A greasy groove with charged rims sets a double problem for a binder. Aromatic and aliphatic side chains in the groove reward bulk that hides them from water, while the arginines, lysine and aspartate around it reward opposite charge and punish like charge. A small helical protein has to satisfy both from one face.

The target is a bacterial peptidyl-prolyl cis-trans isomerase, an enzyme that speeds the flipping of peptide bonds next to proline. No binder described here has been made or tested: the structures are modelled, and every effect on binding is a prediction.

Target sequence: MPKQAILHTNRGAITVDLFPDHAPETVANFTGLATGEKSYDDGRGRSGPFYDGLVFHRIIDGFMIQGGCPTGTGTGGPGYTFKDEPHPELTFDKPYLLAMANAGPGTNGSQFFITVGKTPWLNFKHTIFGEVADQAGREIVDAIGKAPTGPGDRPLEDVVIERLEVVDN

Starting binder, 71 residues: DKEREEKLEKLYDLYKDLKESMIILAELLEYMRGNGNDDDDEDELKMMIYFAKKIIATIEEMIEVLEEMEE

The two are predicted to dock like this:
Amino acid sequence: MPKQAILHTNRGAITVDLFPDHAPETVANFTGLATGEKSYDDGRGRSGPFYDGLVFHRIIDGFMIQGGCPTGTGTGGPGYTFKDEPHPELTFDKPYLLAMANAGPGTNGSQFFITVGKTPWLNFKHTIFGEVADQAGREIVDAIGKAPTGPGDRPLEDVVIERLEVVDN
Amino acid sequence: DKEREEKLEKLYDLYKDLKESMIILAELLEYMRGNGNDDDDEDELKMMIYFAKKIIATIEEMIEVLEEMEE
């Protein structure tokens, strides 16, 4: 199973460590979408690498940055949902955790977020499946988290995932 | 018609935003009741205020769309 991914953004590259032993189905979904190996129906007729060209469409200062919606609106997904994978050892007790967005239990799709602060009210309600690997990535995440936003917490200037690379170490 | 369908789709998107904000606010309240009986919960209170204001703004936008549909 892949152990790292790199989000190549127009604001810099964010390397994340993945937790395949804690959240195996979630990591397989994330990496399979990233490479295009997992089939999906985003309602837009796309195929191939799912996350390439998508944006961080929702940024809340002091909370998290969220992306992975194929329409860039927060309402889209890959045409399927799958189970939560909470783990007793993984809590939102530090920033820079990578977790799945959802609309309630068992509704994970493609959307994910990276925290910029402690968010313990999310414990066991969202699957944590990785973390930012190094200080360079944490600084980029912090800078994205402070981007100016408009209605719907949308960045005034798009923050684009130009390519999401899976690294199998 | 096409214009009416677009406004209904926008209302649905606003409803989803409203629902998400309410869920997060409820989760924050639950967390503070069960785990955070600490007078110094400044970050949680700021986040609760943020989502409460977002709920108000979302409802105001929904009203505007509904009023446009009346015209």

On the target, Ile60, Phe63, Pro120, Trp121 and Leu122 supply the greasy surface. Arg58, Lys125 and Arg154 carry positive charge, Asp153 carries negative charge, and a loop around Thr73, Gly74 and Thr75 lies at one edge.

The binder answers with two helices. In the starting model, helix 1 places Lys16 on Thr75, Glu20 against Arg58, Glu27 and Glu30 by Lys125, and Leu28 and Tyr31 on Trp121, with Tyr31 also touching Pro120. Helix 2 places Glu44 and Met47 on Trp121, Met47 and Phe51 on Phe63, and Tyr50 and Phe51 on Ile60. Tyr50 also hydrogen-bonds to Asp153, and Lys54 pairs with Asp153 while sitting close to Arg58. This design is the first parent.

## Step 1: E20H and L28W

Problem: Two substitutions fall on helix 1. E20H trades a negative side chain for a mostly neutral ring, and L28W trades a medium aliphatic side chain for a large aromatic one. Does the groove accept both?

Solution: Predicted affinity is much lower, and the parent stays. Glu20 had paired with the target's Arg58, and Leu28 had rested on Trp121. The new complex is not modelled with enough confidence to read replacement contacts. Losing the negative charge opposite Arg58 probably hurts, but the pair cannot be split into separate effects.

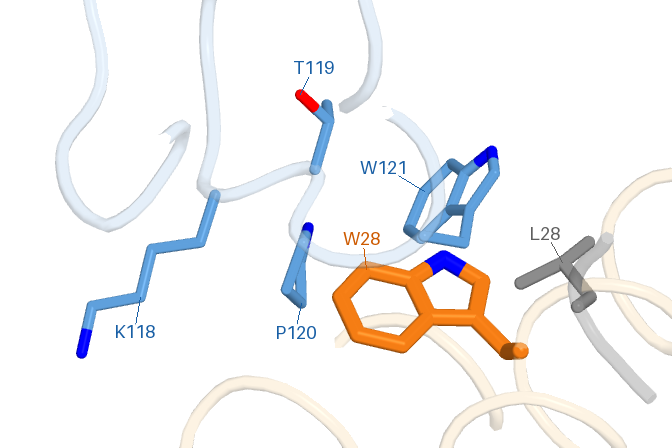
Close-up of L28W, with the old side chain gray, the new one orange and the target's Lys118, Thr119, Pro120 and Trp121 blue. Here and below, any dashes link polar atoms that lie close in one sampled model; the text counts only contacts that most of the models share.

## Step 2: Y31A and K54S

Problem: Y31A cuts a large aromatic side chain on helix 1 down to a methyl group. K54S replaces a long, positive side chain on helix 2 with a short, neutral one. Can the binder spare them?

Solution: This is a poorer predicted binder, so the parent is kept. Tyr31 had covered the target's Pro120 and Trp121, and Lys54 had paired with Asp153 despite sitting near Arg58. The variant's own placement is too uncertain to compare contact by contact. Alanine is likely too small to cover the same greasy surface, though K54S may share the blame.

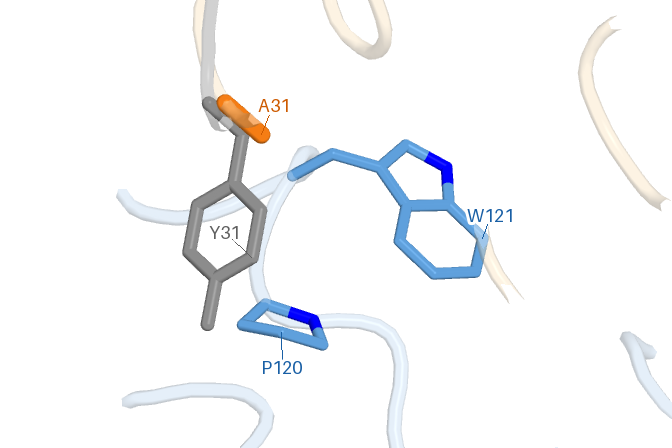
Close-up of Y31A beside the target's Pro120 and Trp121.

## Step 3: E27F

Problem: A single substitution on helix 1 swaps a negative side chain for a greasy aromatic one. Which does this part of the target prefer, charge or bulk?

Solution: The modelled interface improves, and the E27F design becomes the new parent. Glu27 touched only the target's Lys125. Phe27 keeps that contact and adds Trp121 and Leu122. The gain plausibly comes from covering more greasy surface, and since nothing else changes, it belongs to this substitution.

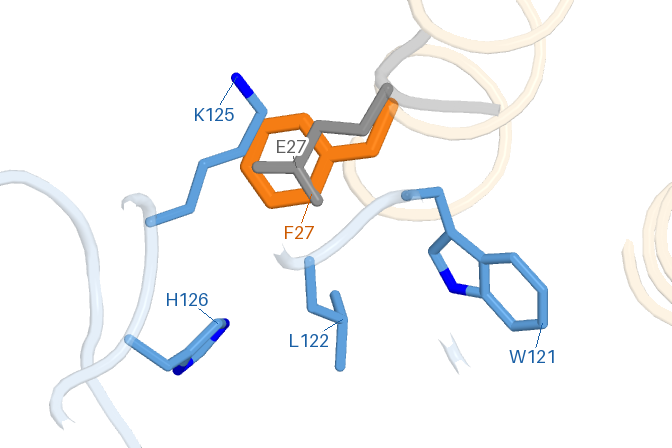
Close-up of E27F near the target's Trp121, Leu122, Lys125 and His126.

## Step 4: F27Q and K54H

Problem: F27Q puts a polar, flexible side chain at the helix 1 position just changed, and K54H puts a shorter ring on helix 2 in place of lysine. Do polar groups serve as well here?

Solution: The pair is expected to hurt, and the parent remains. Gln27 still touches the target's Lys125 but loses Trp121 and Leu122, while His54 has no lasting contact where Lys54 had paired with Asp153. Polar glutamine is probably a weak match for the greasy surface at position 27, but the share owed to K54H is unknown.

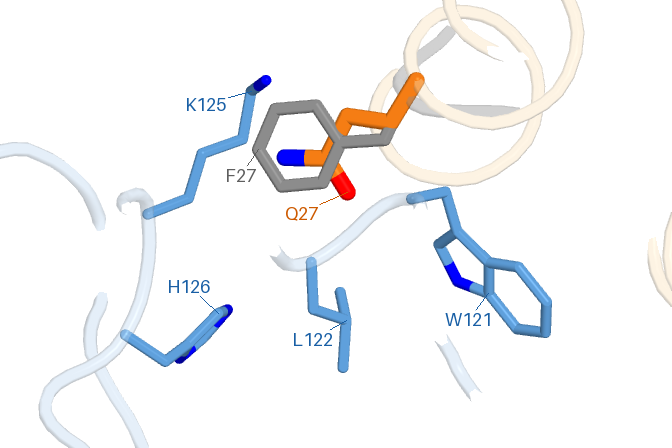
Close-up of F27Q near the target's Trp121, Leu122, Lys125 and His126.

## Step 5: K16N and M47F

Problem: On helix 1, K16N shortens a side chain and removes its positive charge. On helix 2, M47F replaces a flexible greasy side chain with an aromatic ring. Is the exchange worthwhile?

Solution: Together they make a better predicted binder, and both carry forward in the new parent. Lys16 had touched the target's Thr75, and Asn16 makes no lasting contact in this model. Phe47 holds on to Phe63 and Trp121, as Met47 did, and also reaches Gly62. The aromatic ring's wider contact may account for the gain, although K16N is not ruled out as a contributor.

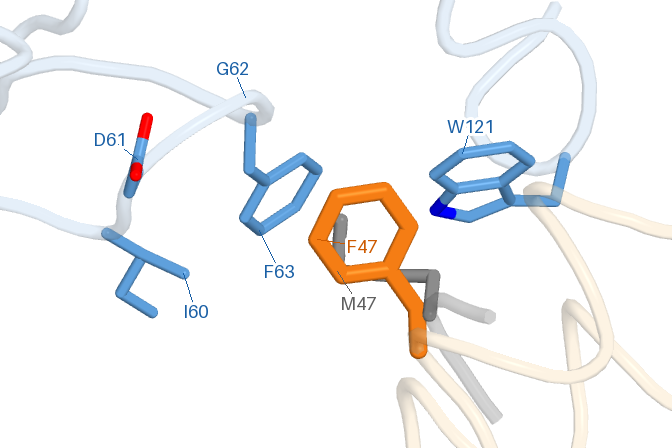
Close-up of M47F near the target's Ile60, Asp61, Gly62, Phe63 and Trp121.

## Step 6: K46G and Y50K

Problem: Both substitutions sit on helix 2. K46G removes a whole side chain, and Y50K replaces an aromatic ring bearing a hydroxyl with a long positive chain. What happens when a ring gives way to a charge?

Solution: Predicted affinity hardly moves, and the parent is retained. Position 46 touches nothing on the target before or after. Tyr50 had covered Ile60 and hydrogen-bonded to Asp153, whereas Lys50's side chain hydrogen-bonds to the backbone of Asp61. One polar contact may be making up for the lost ones, but the model does not prove it.

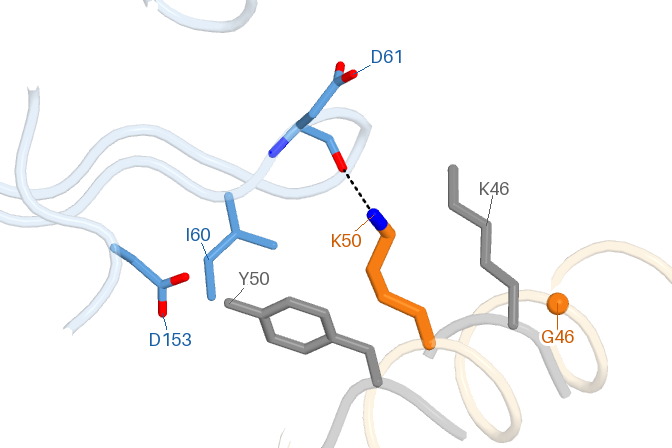
Close-up of Y50K and K46G near the target's Ile60, Asp61 and Asp153.

## Step 7: D13I and I23Q

Problem: Here helix 1 exchanges characters at two places. D13I turns a negative side chain greasy, and I23Q turns a greasy one polar. Does the swap suit the target?

Solution: The modelled interface improves by a large margin, and both substitutions enter the new parent. Asp13 had only a marginal contact with the target's Thr75. Ile13 settles against Thr73, and the neighbouring Tyr12 now covers Thr75. Position 23 has no lasting contact in either model. Greasy bulk at position 13 probably helps at this loop, but the two changes were never separated.

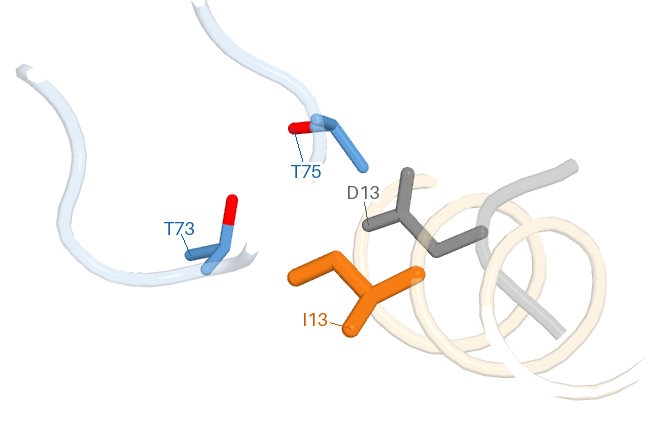
Close-up of D13I near the target's Thr73 and Thr75.

## Step 8: S21D

Problem: One small, neutral side chain on helix 1 becomes negative. With arginine on the target's surface, is an extra negative charge worth having?

Solution: It makes almost no difference to the prediction, so the parent stands. Ser21 touched nothing steadily, while Asp21 forms a salt bridge with the target's Arg58. Lys54 also comes to rest on Gly152. Glu20 already serves Arg58 in the starting model, so a further negative partner may simply be redundant.

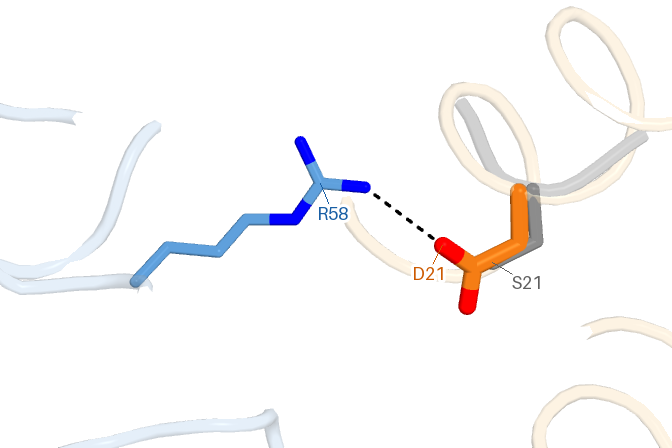
Close-up of S21D beside the target's Arg58.

## Step 9: I24D and K54A

Problem: I24D places a negative charge on helix 1 where a greasy side chain had been. K54A trims the lysine on helix 2 to a methyl group, removing its charge. Does this rearrangement of charge pay?

Solution: Yes, it is expected to help, and the design with both substitutions is the new parent. Ile24 had rested on the target's Phe63. Asp24 keeps that contact and adds a salt bridge with Arg58. Lys54 gives up its pairing with Asp153, but also its uncomfortable closeness to Arg58. Elsewhere, Asp17 now pairs with Arg154, Glu20 hydrogen-bonds to Gln66, and Gln23 to Asn102. Better charge matching around Arg58 is a likely reason, with credit shared between the two.

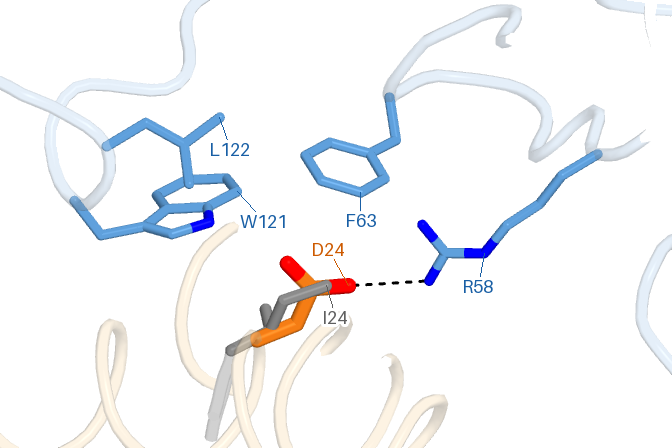
Close-up of I24D near the target's Arg58, Phe63, Trp121 and Leu122.

## Step 10: R33Y and K46G

Problem: R33Y swaps a positive side chain on helix 1 for an aromatic one, and K46G again strips the side chain from position 46 on helix 2. Do these positions matter to the target?

Solution: The prediction stays essentially level, and the parent is unchanged. None of the four side chains, old or new, has a lasting contact with the target. That fits the flat result, though it says nothing about how well the binder itself would fold.

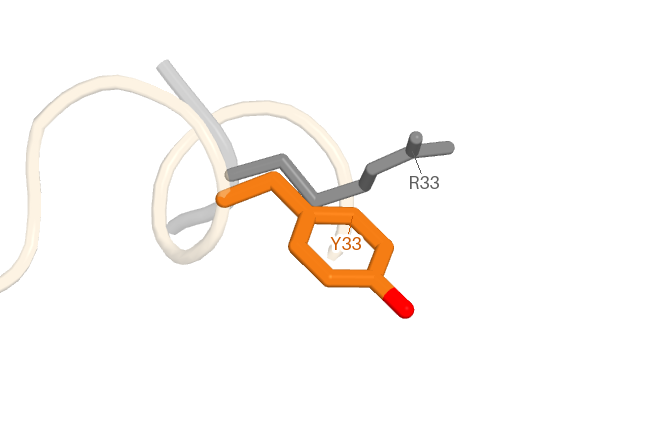
Close-up of R33Y, where no target residue is close enough to be drawn.

## Step 11: S21D and D39E

Problem: S21D returns on the current parent, joined by D39E, which lengthens a negative side chain in the loop between the helices. Does the new setting change the value of a charge at position 21?

Solution: No clear change is predicted, and the parent holds. Asp21 again pairs with the target's Arg58, but now also lies near Asp153, a like charge. Position 39 touches nothing in either form. Attraction on one side and repulsion on the other may roughly cancel.

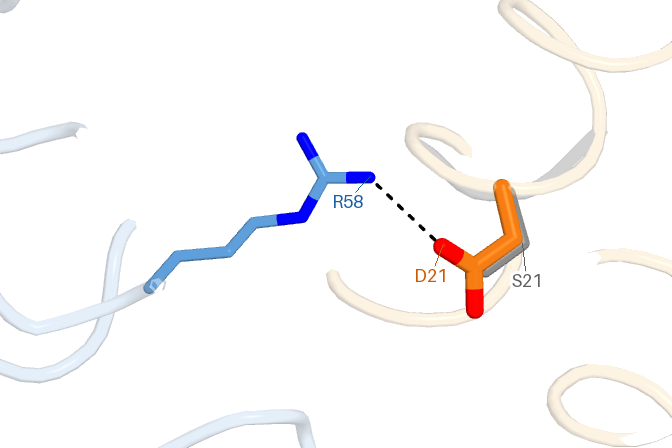
Close-up of S21D, made together with D39E, beside the target's Arg58.

## Step 12: E44Q

Problem: On helix 2, glutamate becomes glutamine, nearly the same in size but without the charge. Is that charge doing any work?

Solution: Apparently not much: the variant is predicted to bind about as well as the parent, which is kept. Glu44 rests on the target's Trp121, and Gln44 does the same. The similar size of the two side chains probably preserves the contact, and no salt bridge was there to lose.

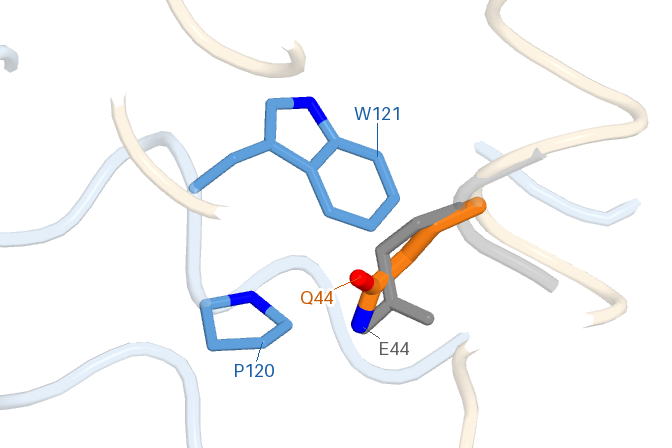
Close-up of E44Q near the target's Pro120 and Trp121.

## Step 13: N16L and F27H

Problem: Both substitutions are on helix 1. N16L makes a polar side chain greasy, and F27H replaces a greasy ring with a more polar one. Can the two positions trade roles?

Solution: The modelled interface deteriorates badly, and the parent stays. In this parent, Asn16 hydrogen-bonds through its side chain to the backbone of the target's Gly74 and touches Thr75. Leu16 keeps only Thr75. His27 keeps Lys125 but loses Trp121 and Leu122, and the salt bridge from Asp17 to Arg154 disappears too. Leucine's side chain cannot hydrogen-bond, and histidine is less greasy than phenylalanine, so either change could contribute.

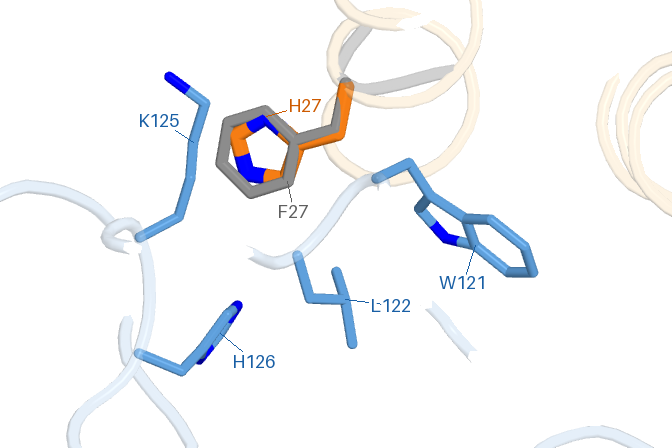
Close-up of F27H near the target's Trp121, Leu122, Lys125 and His126.

## Step 14: D39E and M69L

Problem: D39E extends an acid in the loop by one carbon, and M69L exchanges one greasy side chain for another near the end of helix 2. Would such mild changes register?

Solution: They barely register, and the parent remains in place. Neither position makes a lasting contact with the target, before or after. With charge kept at one and greasiness at the other, a flat prediction is unsurprising.

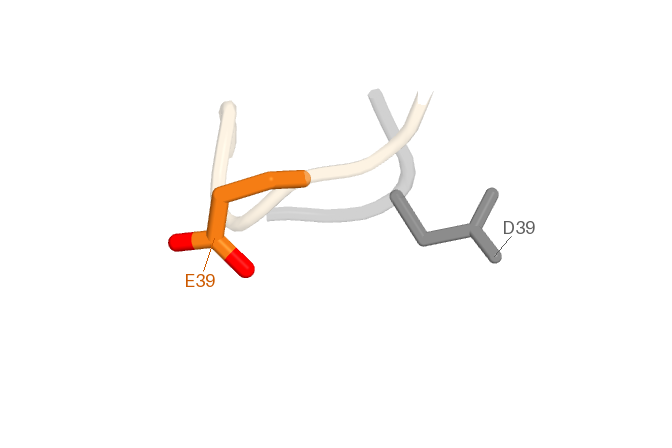
Close-up of D39E, where no target residue is close enough to be drawn.

## Step 15: S21D

Problem: The serine-to-aspartate change on helix 1 now stands alone on the current parent. Without a companion, does the added charge show a benefit?

Solution: The predicted binding is about equal, and the parent is not replaced. Asp21 pairs with the target's Arg58 and again sits close to the like-charged Asp153. Arg58 already has Glu20 and Asp24 as partners, so another acid likely adds little.

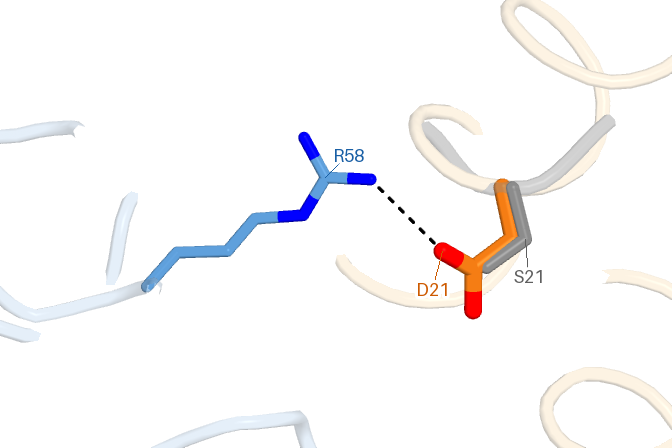
Close-up of S21D alone beside the target's Arg58.

## Step 16: E6R and S21D

Problem: E6R reverses a charge near the start of helix 1, while S21D adds a negative one further along. Does reversing a distant charge alter the balance?

Solution: There is no meaningful shift in predicted affinity, and the parent continues. Position 6 touches nothing on the target in either form. Asp21 repeats its pairing with Arg58 and its closeness to Asp153, while Tyr12 loses its contact with Thr75. Why that loss carries no visible cost is not clear from the contacts.

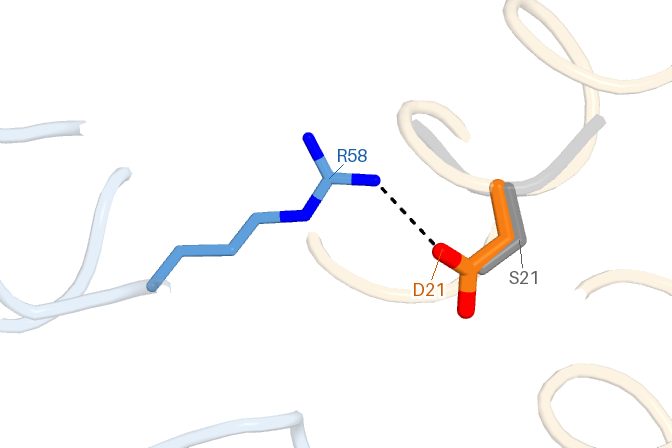
Close-up of S21D, made together with E6R, beside the target's Arg58.

## Step 17: Y31W and Y50N

Problem: Two tyrosines change, one on each helix. Y31W enlarges the aromatic group, and Y50N replaces a ring with a small polar side chain. Which matters more, the ring or the polar group?

Solution: The pair gives a poorer predicted binder, so the parent survives. Trp31 still covers the target's Pro120 and Trp121. Asn50 loses everything Tyr50 had: contact with Ile60 and Asp153, and the hydrogen bond to Asp153. Tyr12 also leaves Thr75, and Phe51 leaves Ile60. Asparagine is probably too small to replace tyrosine, but Y31W is not cleared, and the question stays partly open.

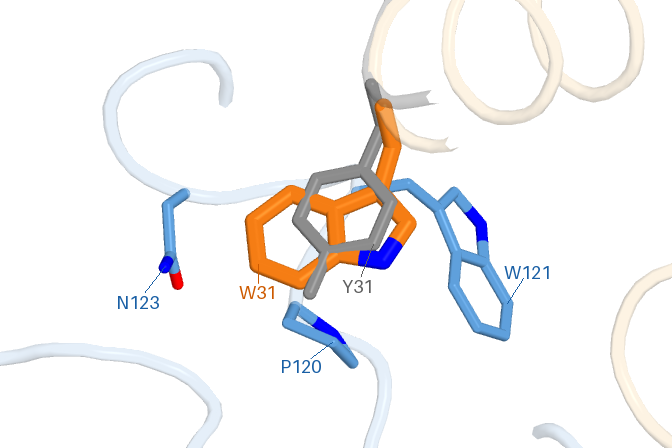
Close-up of Y31W near the target's Pro120, Trp121 and Asn123.

## Step 18: Y15N and E44Q

Problem: Y15N replaces an aromatic side chain on helix 1 with a small polar one, and E44Q once more removes the charge on helix 2. Is either original side chain needed?

Solution: The two versions are predicted to be nearly equal, and the parent is kept. Position 15 has no lasting contact with the target in either form, and Gln44 rests on Trp121 just as Glu44 does. With the interface contacts at these positions unchanged, there is little reason to expect a shift.

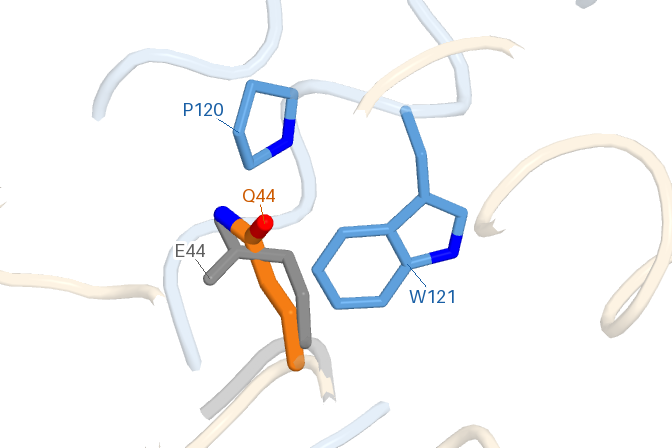
Close-up of E44Q, made together with Y15N, near the target's Pro120 and Trp121.

## What this target wants from a binder

The overall best is the parent set in step 9, a much better predicted binder than the starting design. It carries D13I, K16N, I23Q, I24D, E27F, M47F and K54A.

Final binder sequence: DKEREEKLEKLYILYNDLKESMQDLAFLLEYMRGNGNDDDDEDELKFMIYFAKAIIATIEEMIEVLEEMEE

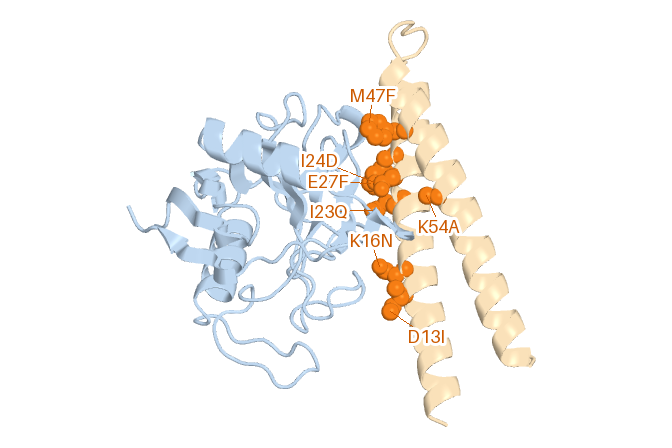
The whole final complex, with the target pale blue, the binder pale orange, and the side chains that differ from the start shown as orange spheres.

The predictions favor a greasy centre. Position 27 gives the clearest lesson: phenylalanine helps on its own, reaching the target's Trp121 and Leu122, while both versions with glutamine or histidine lose those contacts and rank lower, each alongside another change. Phenylalanine at 47 fits the same pattern, and Leu28, Tyr31 and Phe51 complete the greasy contact. Tyr31 is best left alone for now, since alanine and tryptophan both appear in poorer pairs.

Around that centre, charge should be matched. Acids at 20 and 24 face the target's Arg58, Asp17 faces Arg154, and Glu30 faces Lys125. A further acid at 21 brings no predicted gain, even alone. Lysine at 54 sits awkwardly near Arg58. Alanine there belongs to an improved pair, but serine and histidine belong to worse ones, so that position is unsettled.

At the loop edge, the favored set is Tyr12 and Ile13 against Thr75 and Thr73, with Asn16 hydrogen-bonding to Gly74's backbone. Position 50 is less certain: tyrosine contacts Ile60 and Asp153, lysine comes out level, and asparagine appears in a worse pair.

What to avoid is polar replacement at 27 and, more tentatively, loss of the acid at 20 or the asparagine at 16. Position 44 tolerates glutamine, and changes at 33, 39, 46 and 69, which do not touch the target, offer little predicted return.